Scientist: The target is a PEP-utilising enzyme C-terminal domain-containing protein: MVKLMIPFARTPDEGRRVIAIMNEMGLVQGQNDLEIYAMCEIPSNVIFADEFLKIFDGYSIGSNDLTQLTLGVDRDSTLVAHIFDERNDAVKRMLKMAIDACKKEGKYIGICGQAPSDYPEITEFLVENGISSISLNPDSVLKMRQVVVELEKRLV

The starting antibody Fv, numbered sequentially along each chain, is: VH: EVQLVQSGAEVKKPGSSVKVSCKASGGTFSSYLHSWVRQAPGQGLEWMGGIKLSFGTLNYAQKFQGRVTITADESTSTAYMELSSLRSEDTAVYYCARYRRSAVYDSISWGQGTLVTVSS VL: NFMLTQPHSVSESPGKTVTISCTRSSGSDGSGFVYWYQQRPGSAPTTVIYRDDKRPSGVPDRFSGSIDSSSNSASLTISGLKTEDEADYYCQSRDWKKEVYVFGGGTKLTVL

This is the structural model for those sequences.
């Protein structure tokens, strides 16, 4: 079944506001067992994972964005593109911290992106650390992006 | 309210196997951890293992590893526990329990228990 | 796996307060939330405390849970004891690193 995923929730308060707007629109978290996940793609999602996981039912890792923002690089910049590496030890530490936070809370963590198929060592690392799912359906993310765009228009 | 209904009591001989069922009503079956817990006469509760389909997880307590098999059928909302190579000390009441944590509330439910007696 | 240790039995008079301890063995840094279950004779367990200190709907507020990190322990406290509180009580916690669950040995509460 398709799960709802919220990209780019930068703070717990922002996450609460998005949930409240979704509730107002009739997408009520927990009603009919609806689960609402956050994308784990910003370093604050890792650092404040315990607070985000009070709000969301789990995480989906956006490994490309998490790598870019953890390393402080724009992968499309020719000056710094060579620094972008999803296998970087700092990125792996961020991944482990996010996985451990979800496991501690008993909540779902999966990964969305190409890194596991591009880098078998990342797949091994994720499995060794107890990720819930490696093959996440990207259709769920795409559909939710349109809902989030509409929600952001209402916030502005 | 969630209701967990288990299969009836069984009498088994040593060396055989038993398979206990637990049918859940209400909620999305795959989103719950379905656990099996046993209680020998006069003894405490003992976790055997659990399955959560939405997480793709299946875990067993080390004591039962190799003898217990936990499965689930989402189409019938039924969890199963099979214990093989039965011994007299496996005589117990076997409970299923269902757990889900959400941002709103935790849901914890217990089945009525299934007495399995192992005697020659 | 870590172990959870409970007293075998406790007793107290109606109207008084009792506390049941649940101590985790050292050497497990994966200890999760603590849950408390009540089991009356011949019945399945029921939950009285979830995630350390929260009460399910329908559980009287005279039941409370607490955590003492300094002694690596949890407690179930029952105030205003009633005769219907006479039961076995189990704590439970999850080893979140190994993803397995552990019960305490159980405590028989007698209300004199």
């Amino acid at each position: 079944m398709v799960k709802l995923m919220i990209p780019f929730a930068r703070t717990p308060d922002e996450g609460r506001r998005v949930i409240a707007i979704m509730n107002e629109m009739g997408l009520v978290q927990g009603q009919n067992d609806l689960e609402i996940y956050a994308m784990c793609e910003i370093p604050s999602n890792v650092i404040f994972a315990d607070e985000f996981l009070k709000i969301f039912d789990g995480y989906s890792i956006g490994s490309n964005d998490l790598t870019q923002l953890t390393l402080g690089v724009d992968r499309d910049s020719t000056l710094v593109a060579h620094i972008f590496d999803e296998r970087n030890d700092a990125v792996k530490r961020m991944l482990k911290m996010a996985i451990d936070a979800c496991k501690k809370e008993g909540k779902y963590i999966g990964i969305c992106g190409q890194a596991p198929s591009d880098y078998p060592e990342i797949t091994e690392f994720l499995v060794e650390n107890g990720i819930s799912s490696i093959s996440l359906n990207p259709d769920s993310v795409l559909k939710m992006r349109q809902v989030v765009v509409e929600l952001e228009k209402r916030l502005v | 309210e969630v209701q967990l209904v288990q299969s009836g009591a069984e009498v088994k001989k040593p060396g055989s196997s038993v398979k206990v069922s637990c049918k859940a009503s209400g909620g999305t079956f795959s989103s719950y951890l379905h656990s099996w817990v046993r209680q020998a006469p006069g003894q405490g509760l003992e976790w055997m293992g659990g399955i959560k389909l939405s997480f793709g997880t299946l875990n067993y307590a080390q004591k039962f590893q190799g003898r217990v098999t936990i499965t689930a059928d989402e189409s019938t909302s039924t969890a199963y526990m099979e214990l093989s190579s039965l011994r007299s000390e496996d005589t117990a009441v076997y409970y299923c329990a269902r757990y889900r944590r959400s941002a709103v509330y935790d849901s914890i439910s217990w089945g009525q228990g299934t007495l399995v007696t192992v005697s020659s | 796996n870590f172990m959870l240790t409970q007293p075998h039995s406790v007793s107290e008079s109606p109207g008084k307060t009792v506390t049941i301890s649940c101590t985790r063995s050292s050497g497990s840094d994966g200890s999760g939330f603590v849950y408390w279950y009540q089991q009356r004779p011949g019945s399945a367990p029921t939950t009285v405390i979830y995630r350390d200190d929260k009460r399910p709907s329908g559980v009287p507020d005279r039941f409370s849970g607490s955590i003492d990190s300094s002694s690596n322990s949890a407690s179930l406290t029952i105030s205003g004891l009633k005769t219907e509180d006479e039961a076995d009580y189990y704590c439970q916690s999850r080893d979140w690193k190994k993803e397995v669950y552990v019960f305490g040995g159980g405590t028989k509460l007698t209300v004199l």

Colleague: The structures, and every gain or loss in binding, are computed rather than measured.

Scientist: What does heavy F55P do?

Colleague: It is predicted to weaken binding. Heavy Phe55, in CDR-H2, lies against target Gly106, Lys107 and Tyr108. Proline removes that aromatic surface and restricts the backbone. Either could matter, but the variant cannot be placed reliably on the target.

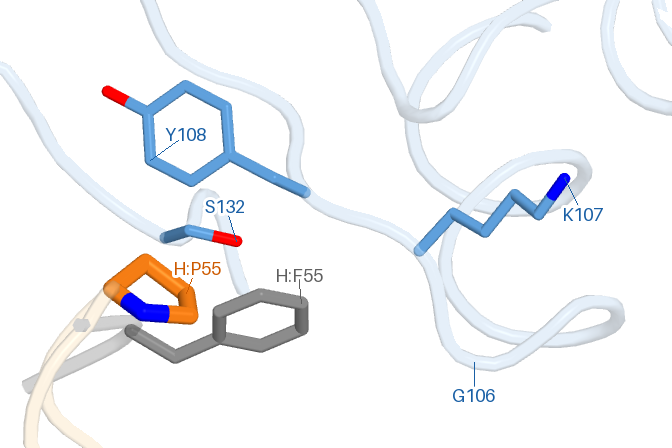
Heavy F55P overlaid on the earlier pose, with the old side chain gray, the new one orange, and target Gly106, Lys107, Tyr108 and Ser132 blue. These views use one predicted model apiece and draw its polar contacts as dashes; some don't hold up in repeat predictions, and the text doesn't count them.

Scientist: And heavy F55L?

Colleague: Predicted affinity is lower, and the binding geometry is uncertain. Leucine is hydrophobic but smaller and branched, which suggests that this patch prefers a broad, flat ring.

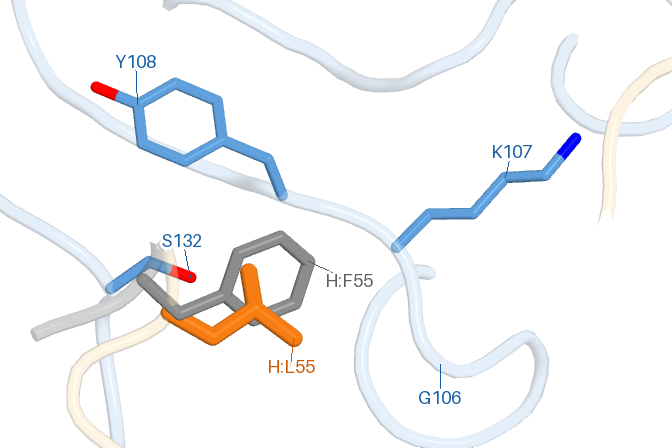
Heavy F55L beside target Gly106, Lys107, Tyr108 and Ser132.

Scientist: What about heavy Y32N, in CDR-H1?

Colleague: This variant is predicted to bind worse, with no dependable placement. Heavy Tyr32 only grazes target Asp33, so its contacts do not explain the loss.

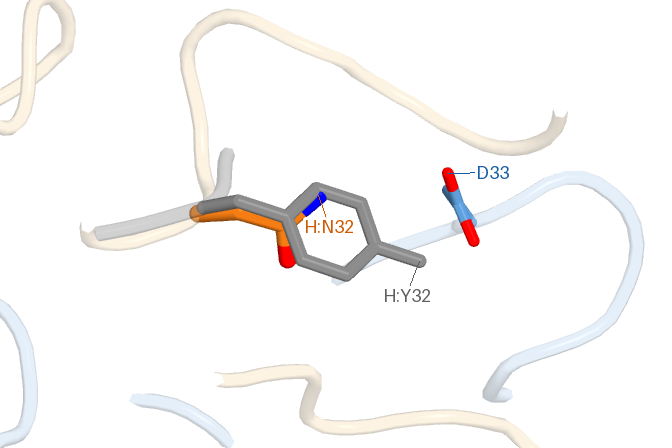
Heavy Y32N overlaid on the earlier pose, near target Asp33.

Scientist: How does heavy R101A fare?

Colleague: It is less likely to bind, by the model. Heavy Arg101, in CDR-H3, forms a salt bridge with target Glu105, hydrogen-bonds to its backbone, and rests against it and the like-charged target Lys107. Alanine has neither the reach nor the charge, which may be why no convincing complex emerges.

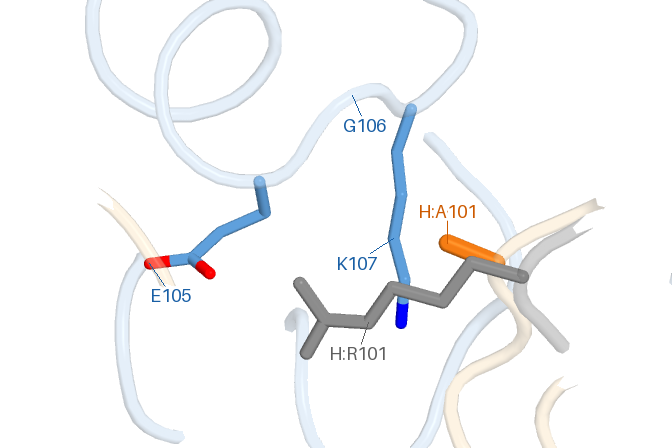
Heavy R101A with target Glu105, Gly106 and Lys107.

Scientist: And heavy S54N, in CDR-H2?

Colleague: It is predicted to weaken binding. Heavy Ser54 just brushes target Tyr108. The larger asparagine may fit poorly, though without a trustworthy structure that is a guess.

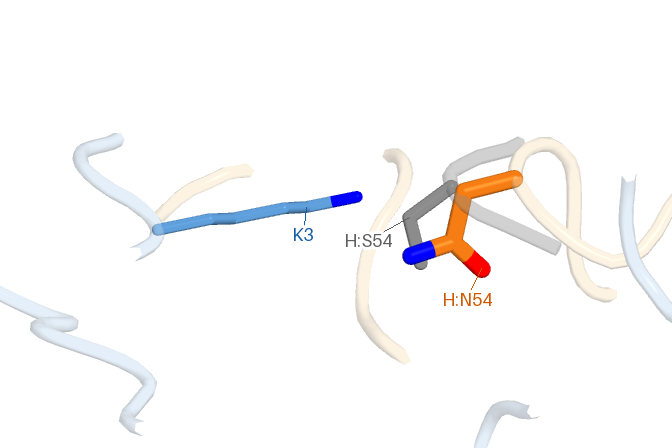
Heavy S54N near target Lys3.

Scientist: What happens with light F33Y?

Colleague: It is predicted to strengthen binding and replaces the start as the running best. In CDR-L1, light Phe33 sits against target Glu105. Tyrosine keeps that contact and adds a hydrogen bond, so the gain plausibly comes from offering a hydroxyl to an acidic neighbor. Heavy Tyr105 also comes to rest on target Gly30.

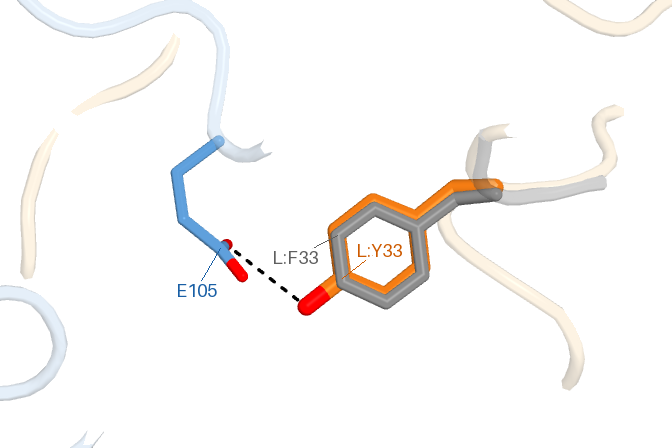
Light F33Y beside target Glu105.

Scientist: What about heavy S54N + heavy V104P + light K97G?

Colleague: Predicted affinity is far lower, and the complex is unresolved. Beforehand, heavy Ser54 skims target Lys3 and Tyr108, heavy Val104 skims target Gln29, and the backbone of light Lys97 hydrogen-bonds to target Lys103. Proline could distort CDR-H3 and glycine could loosen CDR-L3. Heavy S54N is unfavorable alone, but each substitution's share here is unknown.

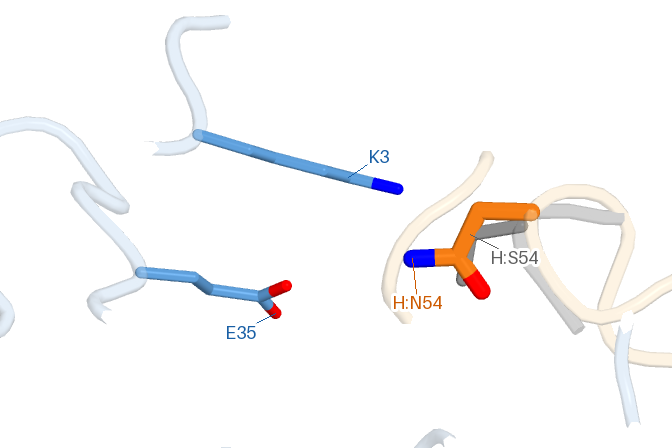
Heavy S54N overlaid on the earlier pose, with target Lys3 and Glu35.

Scientist: And heavy K52R?

Colleague: It is predicted to bind better, so it joins light F33Y in the running best. The contacts do not show why. Both side chains at this CDR-H2 position scarcely reach target Gly106. Meanwhile, heavy Arg100 loses its hydrogen bond to the backbone of target Asp33, and heavy Tyr105 leaves target Gly30.

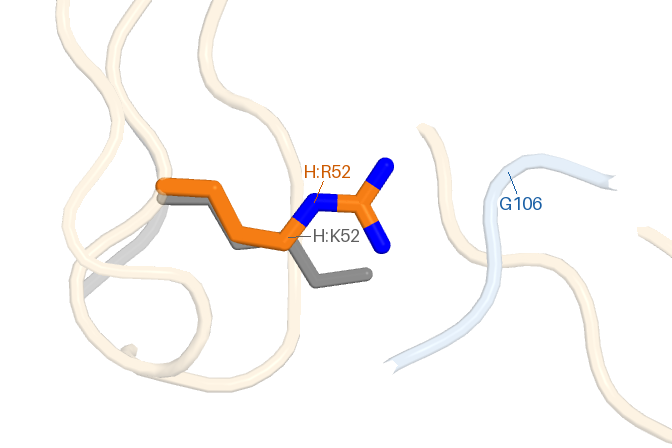
Heavy K52R near target Gly106.

Scientist: What does heavy F55Q do?

Colleague: The variant is far less likely to bind, by the model, and has no reliable pose. In the running best, heavy Phe55 covers target Gly106, Lys107, Tyr108 and Ser132. A flexible, polar amide probably cannot replace that ring's packing.

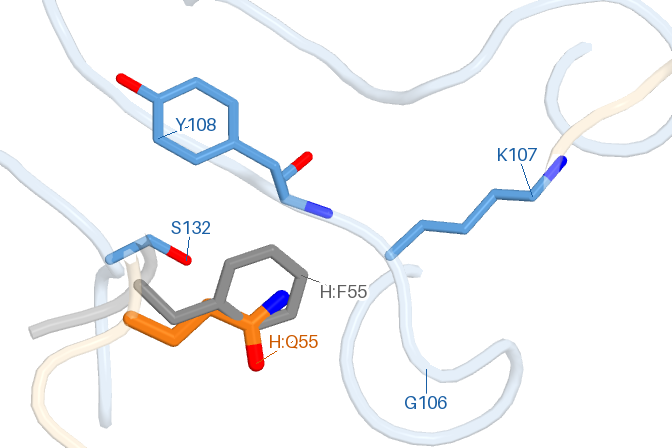
Heavy F55Q with target Gly106, Lys107, Tyr108 and Ser132.

Scientist: How about heavy A103D, in CDR-H3?

Colleague: It is predicted to weaken binding greatly. The backbone of heavy Ala103 hydrogen-bonds to target Asp57. Aspartate would bring another negative charge close by, so repulsion is plausible, although the variant's own placement is uncertain.

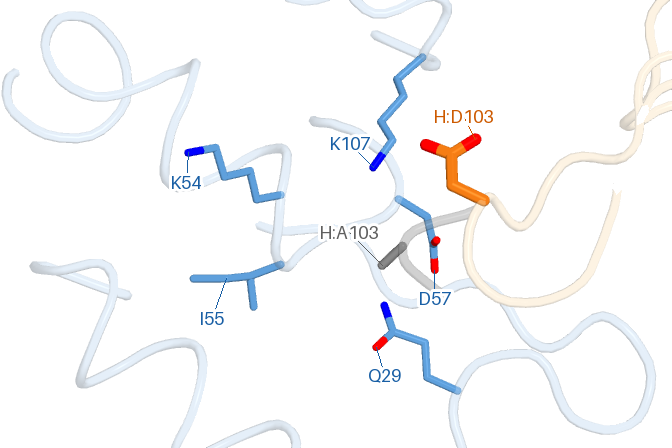
Heavy A103D overlaid on the earlier pose, among target Gln29, Lys54, Ile55, Asp57 and Lys107.

Scientist: And heavy R52K + heavy R101K + light E99Q?

Colleague: That combination is predicted to bind far worse. Heavy Lys52 loses arginine's faint touch on target Gly106, and light Gln99, in CDR-L3, only grazes target Lys103, where glutamate packs against it. Heavy Lys101 keeps the salt bridge, hydrogen bond and packing at target Glu105. Undoing heavy K52R may contribute, but these modest contact changes do not account for so large a drop.

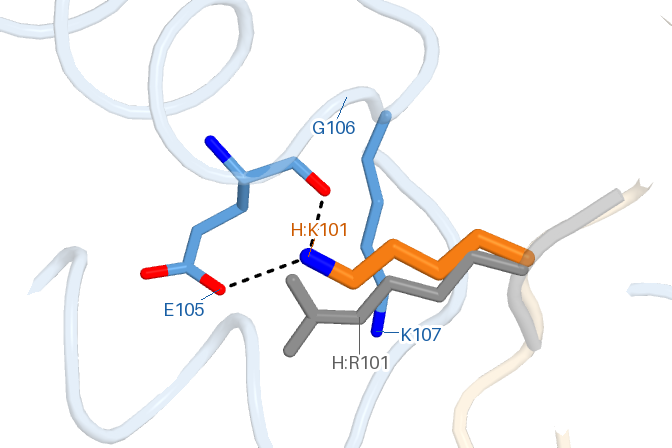
Heavy R101K beside target Glu105, Gly106 and Lys107.

Scientist: What comes of heavy R100Y?

Colleague: Predicted affinity is lower. Heavy Arg100, in CDR-H3, forms salt bridges with target Asp33 and Glu35, whereas tyrosine hydrogen-bonds to target Asp57. Heavy Thr28 also loses its contacts with target Met1 and Asp33. A positive charge seems to suit this acidic patch better than a neutral ring.

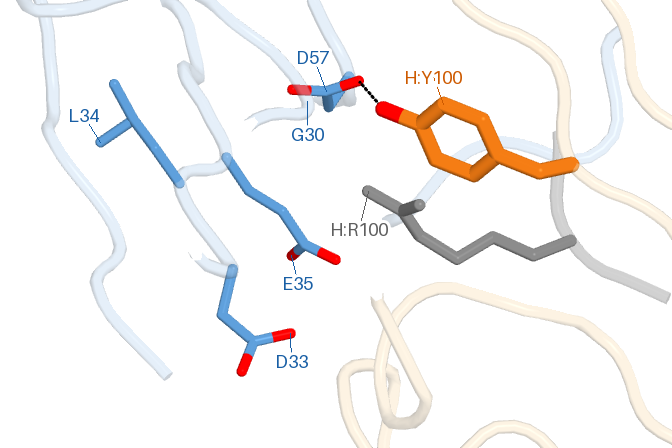
Heavy R100Y with target Gly30, Asp33, Leu34, Glu35 and Asp57.

Scientist: And heavy Y32A?

Colleague: Predicted binding is about unchanged, and the running best stays as it is. The marginal contact with target Asp33 disappears, as does the packing of heavy Arg100 on that residue. The ring appears dispensable here, so the heavy Y32N result may reflect asparagine itself or the earlier background.

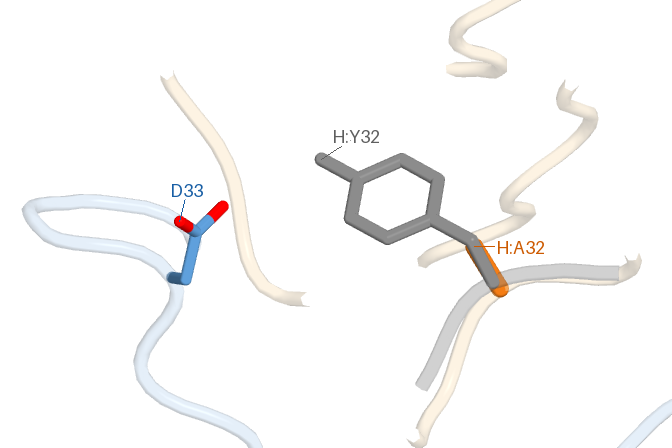
Heavy Y32A near target Asp33.

Scientist: What about heavy T28G + light G32T + light E99D?

Colleague: This variant is predicted to bind better and becomes the running best. Heavy Gly28 gives up threonine's packing on target Met1 and its backbone hydrogen bond to target Asp33. Instead, the backbones of heavy Phe29, Ser30 and Ser31 bond to that aspartate, perhaps because glycine lets CDR-H1 rearrange.

In CDR-L1, light Thr32 rests on target Lys104, where glycine makes no lasting contact. The shorter light Asp99 lets go of target Lys103. Heavy Phe55 also slips off target Gly106 and Ser132, and heavy Arg100 off target Asp33. No single substitution can be credited.

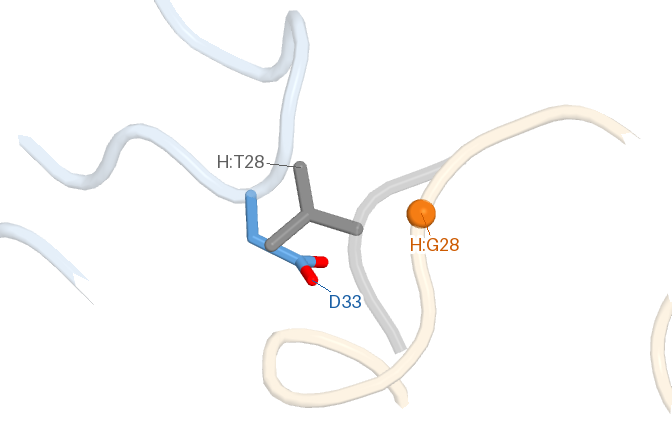
Heavy T28G near target Asp33, with the old binder overlaid on the new pose.

Scientist: Which design is best overall?

Colleague: The one carrying heavy T28G + heavy K52R + light G32T + light F33Y + light E99D. Its interface is modelled with confidence, and its predicted affinity is far higher than the start's: VH: EVQLVQSGAEVKKPGSSVKVSCKASGGGFSSYLHSWVRQAPGQGLEWMGGIRLSFGTLNYAQKFQGRVTITADESTSTAYMELSSLRSEDTAVYYCARYRRSAVYDSISWGQGTLVTVSS VL: NFMLTQPHSVSESPGKTVTISCTRSSGSDGSTYVYWYQQRPGSAPTTVIYRDDKRPSGVPDRFSGSIDSSSNSASLTISGLKTEDEADYYCQSRDWKKDVYVFGGGTKLTVL

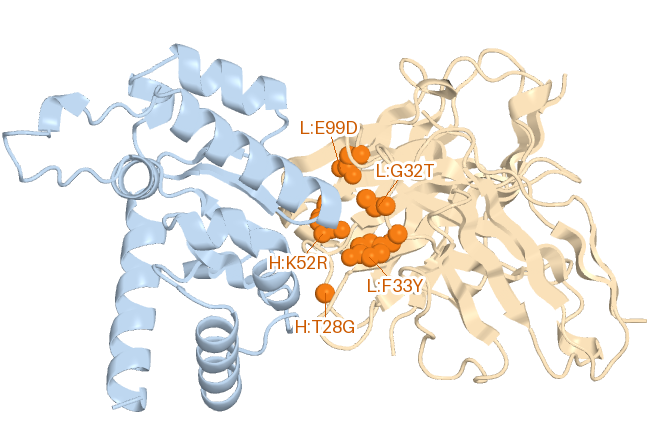
The final complex, with the target pale blue, the binder pale orange and side chains that differ from the start as orange spheres.

Scientist: So what does this target want from a binder?

Colleague: The predictions favor a grip on the target stretch from Lys103 to Tyr108. That means an aromatic ring at heavy 55, a long, positive arginine at heavy 101 and a hydrogen-bonding tyrosine at light 33, the last two meeting target Glu105. Light Thr32 and Trp96 add packing, while light Arg94 and the Lys97 backbone add hydrogen bonds, though none of these is varied alone.

Around target Asp33 and Glu35, they favor hydrogen bonds from the CDR-H1 backbone and a small serine at heavy 54, which bonds to target Lys3 and Glu35 in the final model. Arginine is preferred at heavy 52, for unclear reasons, and at heavy 100, although that residue ends up against target Gly30 without its salt bridges.

They argue against proline, leucine or glutamine at heavy 55, asparagine at heavy 32 or 54, removing the positive charge at heavy 100 or 101, and placing aspartate at heavy 103, near target Asp57.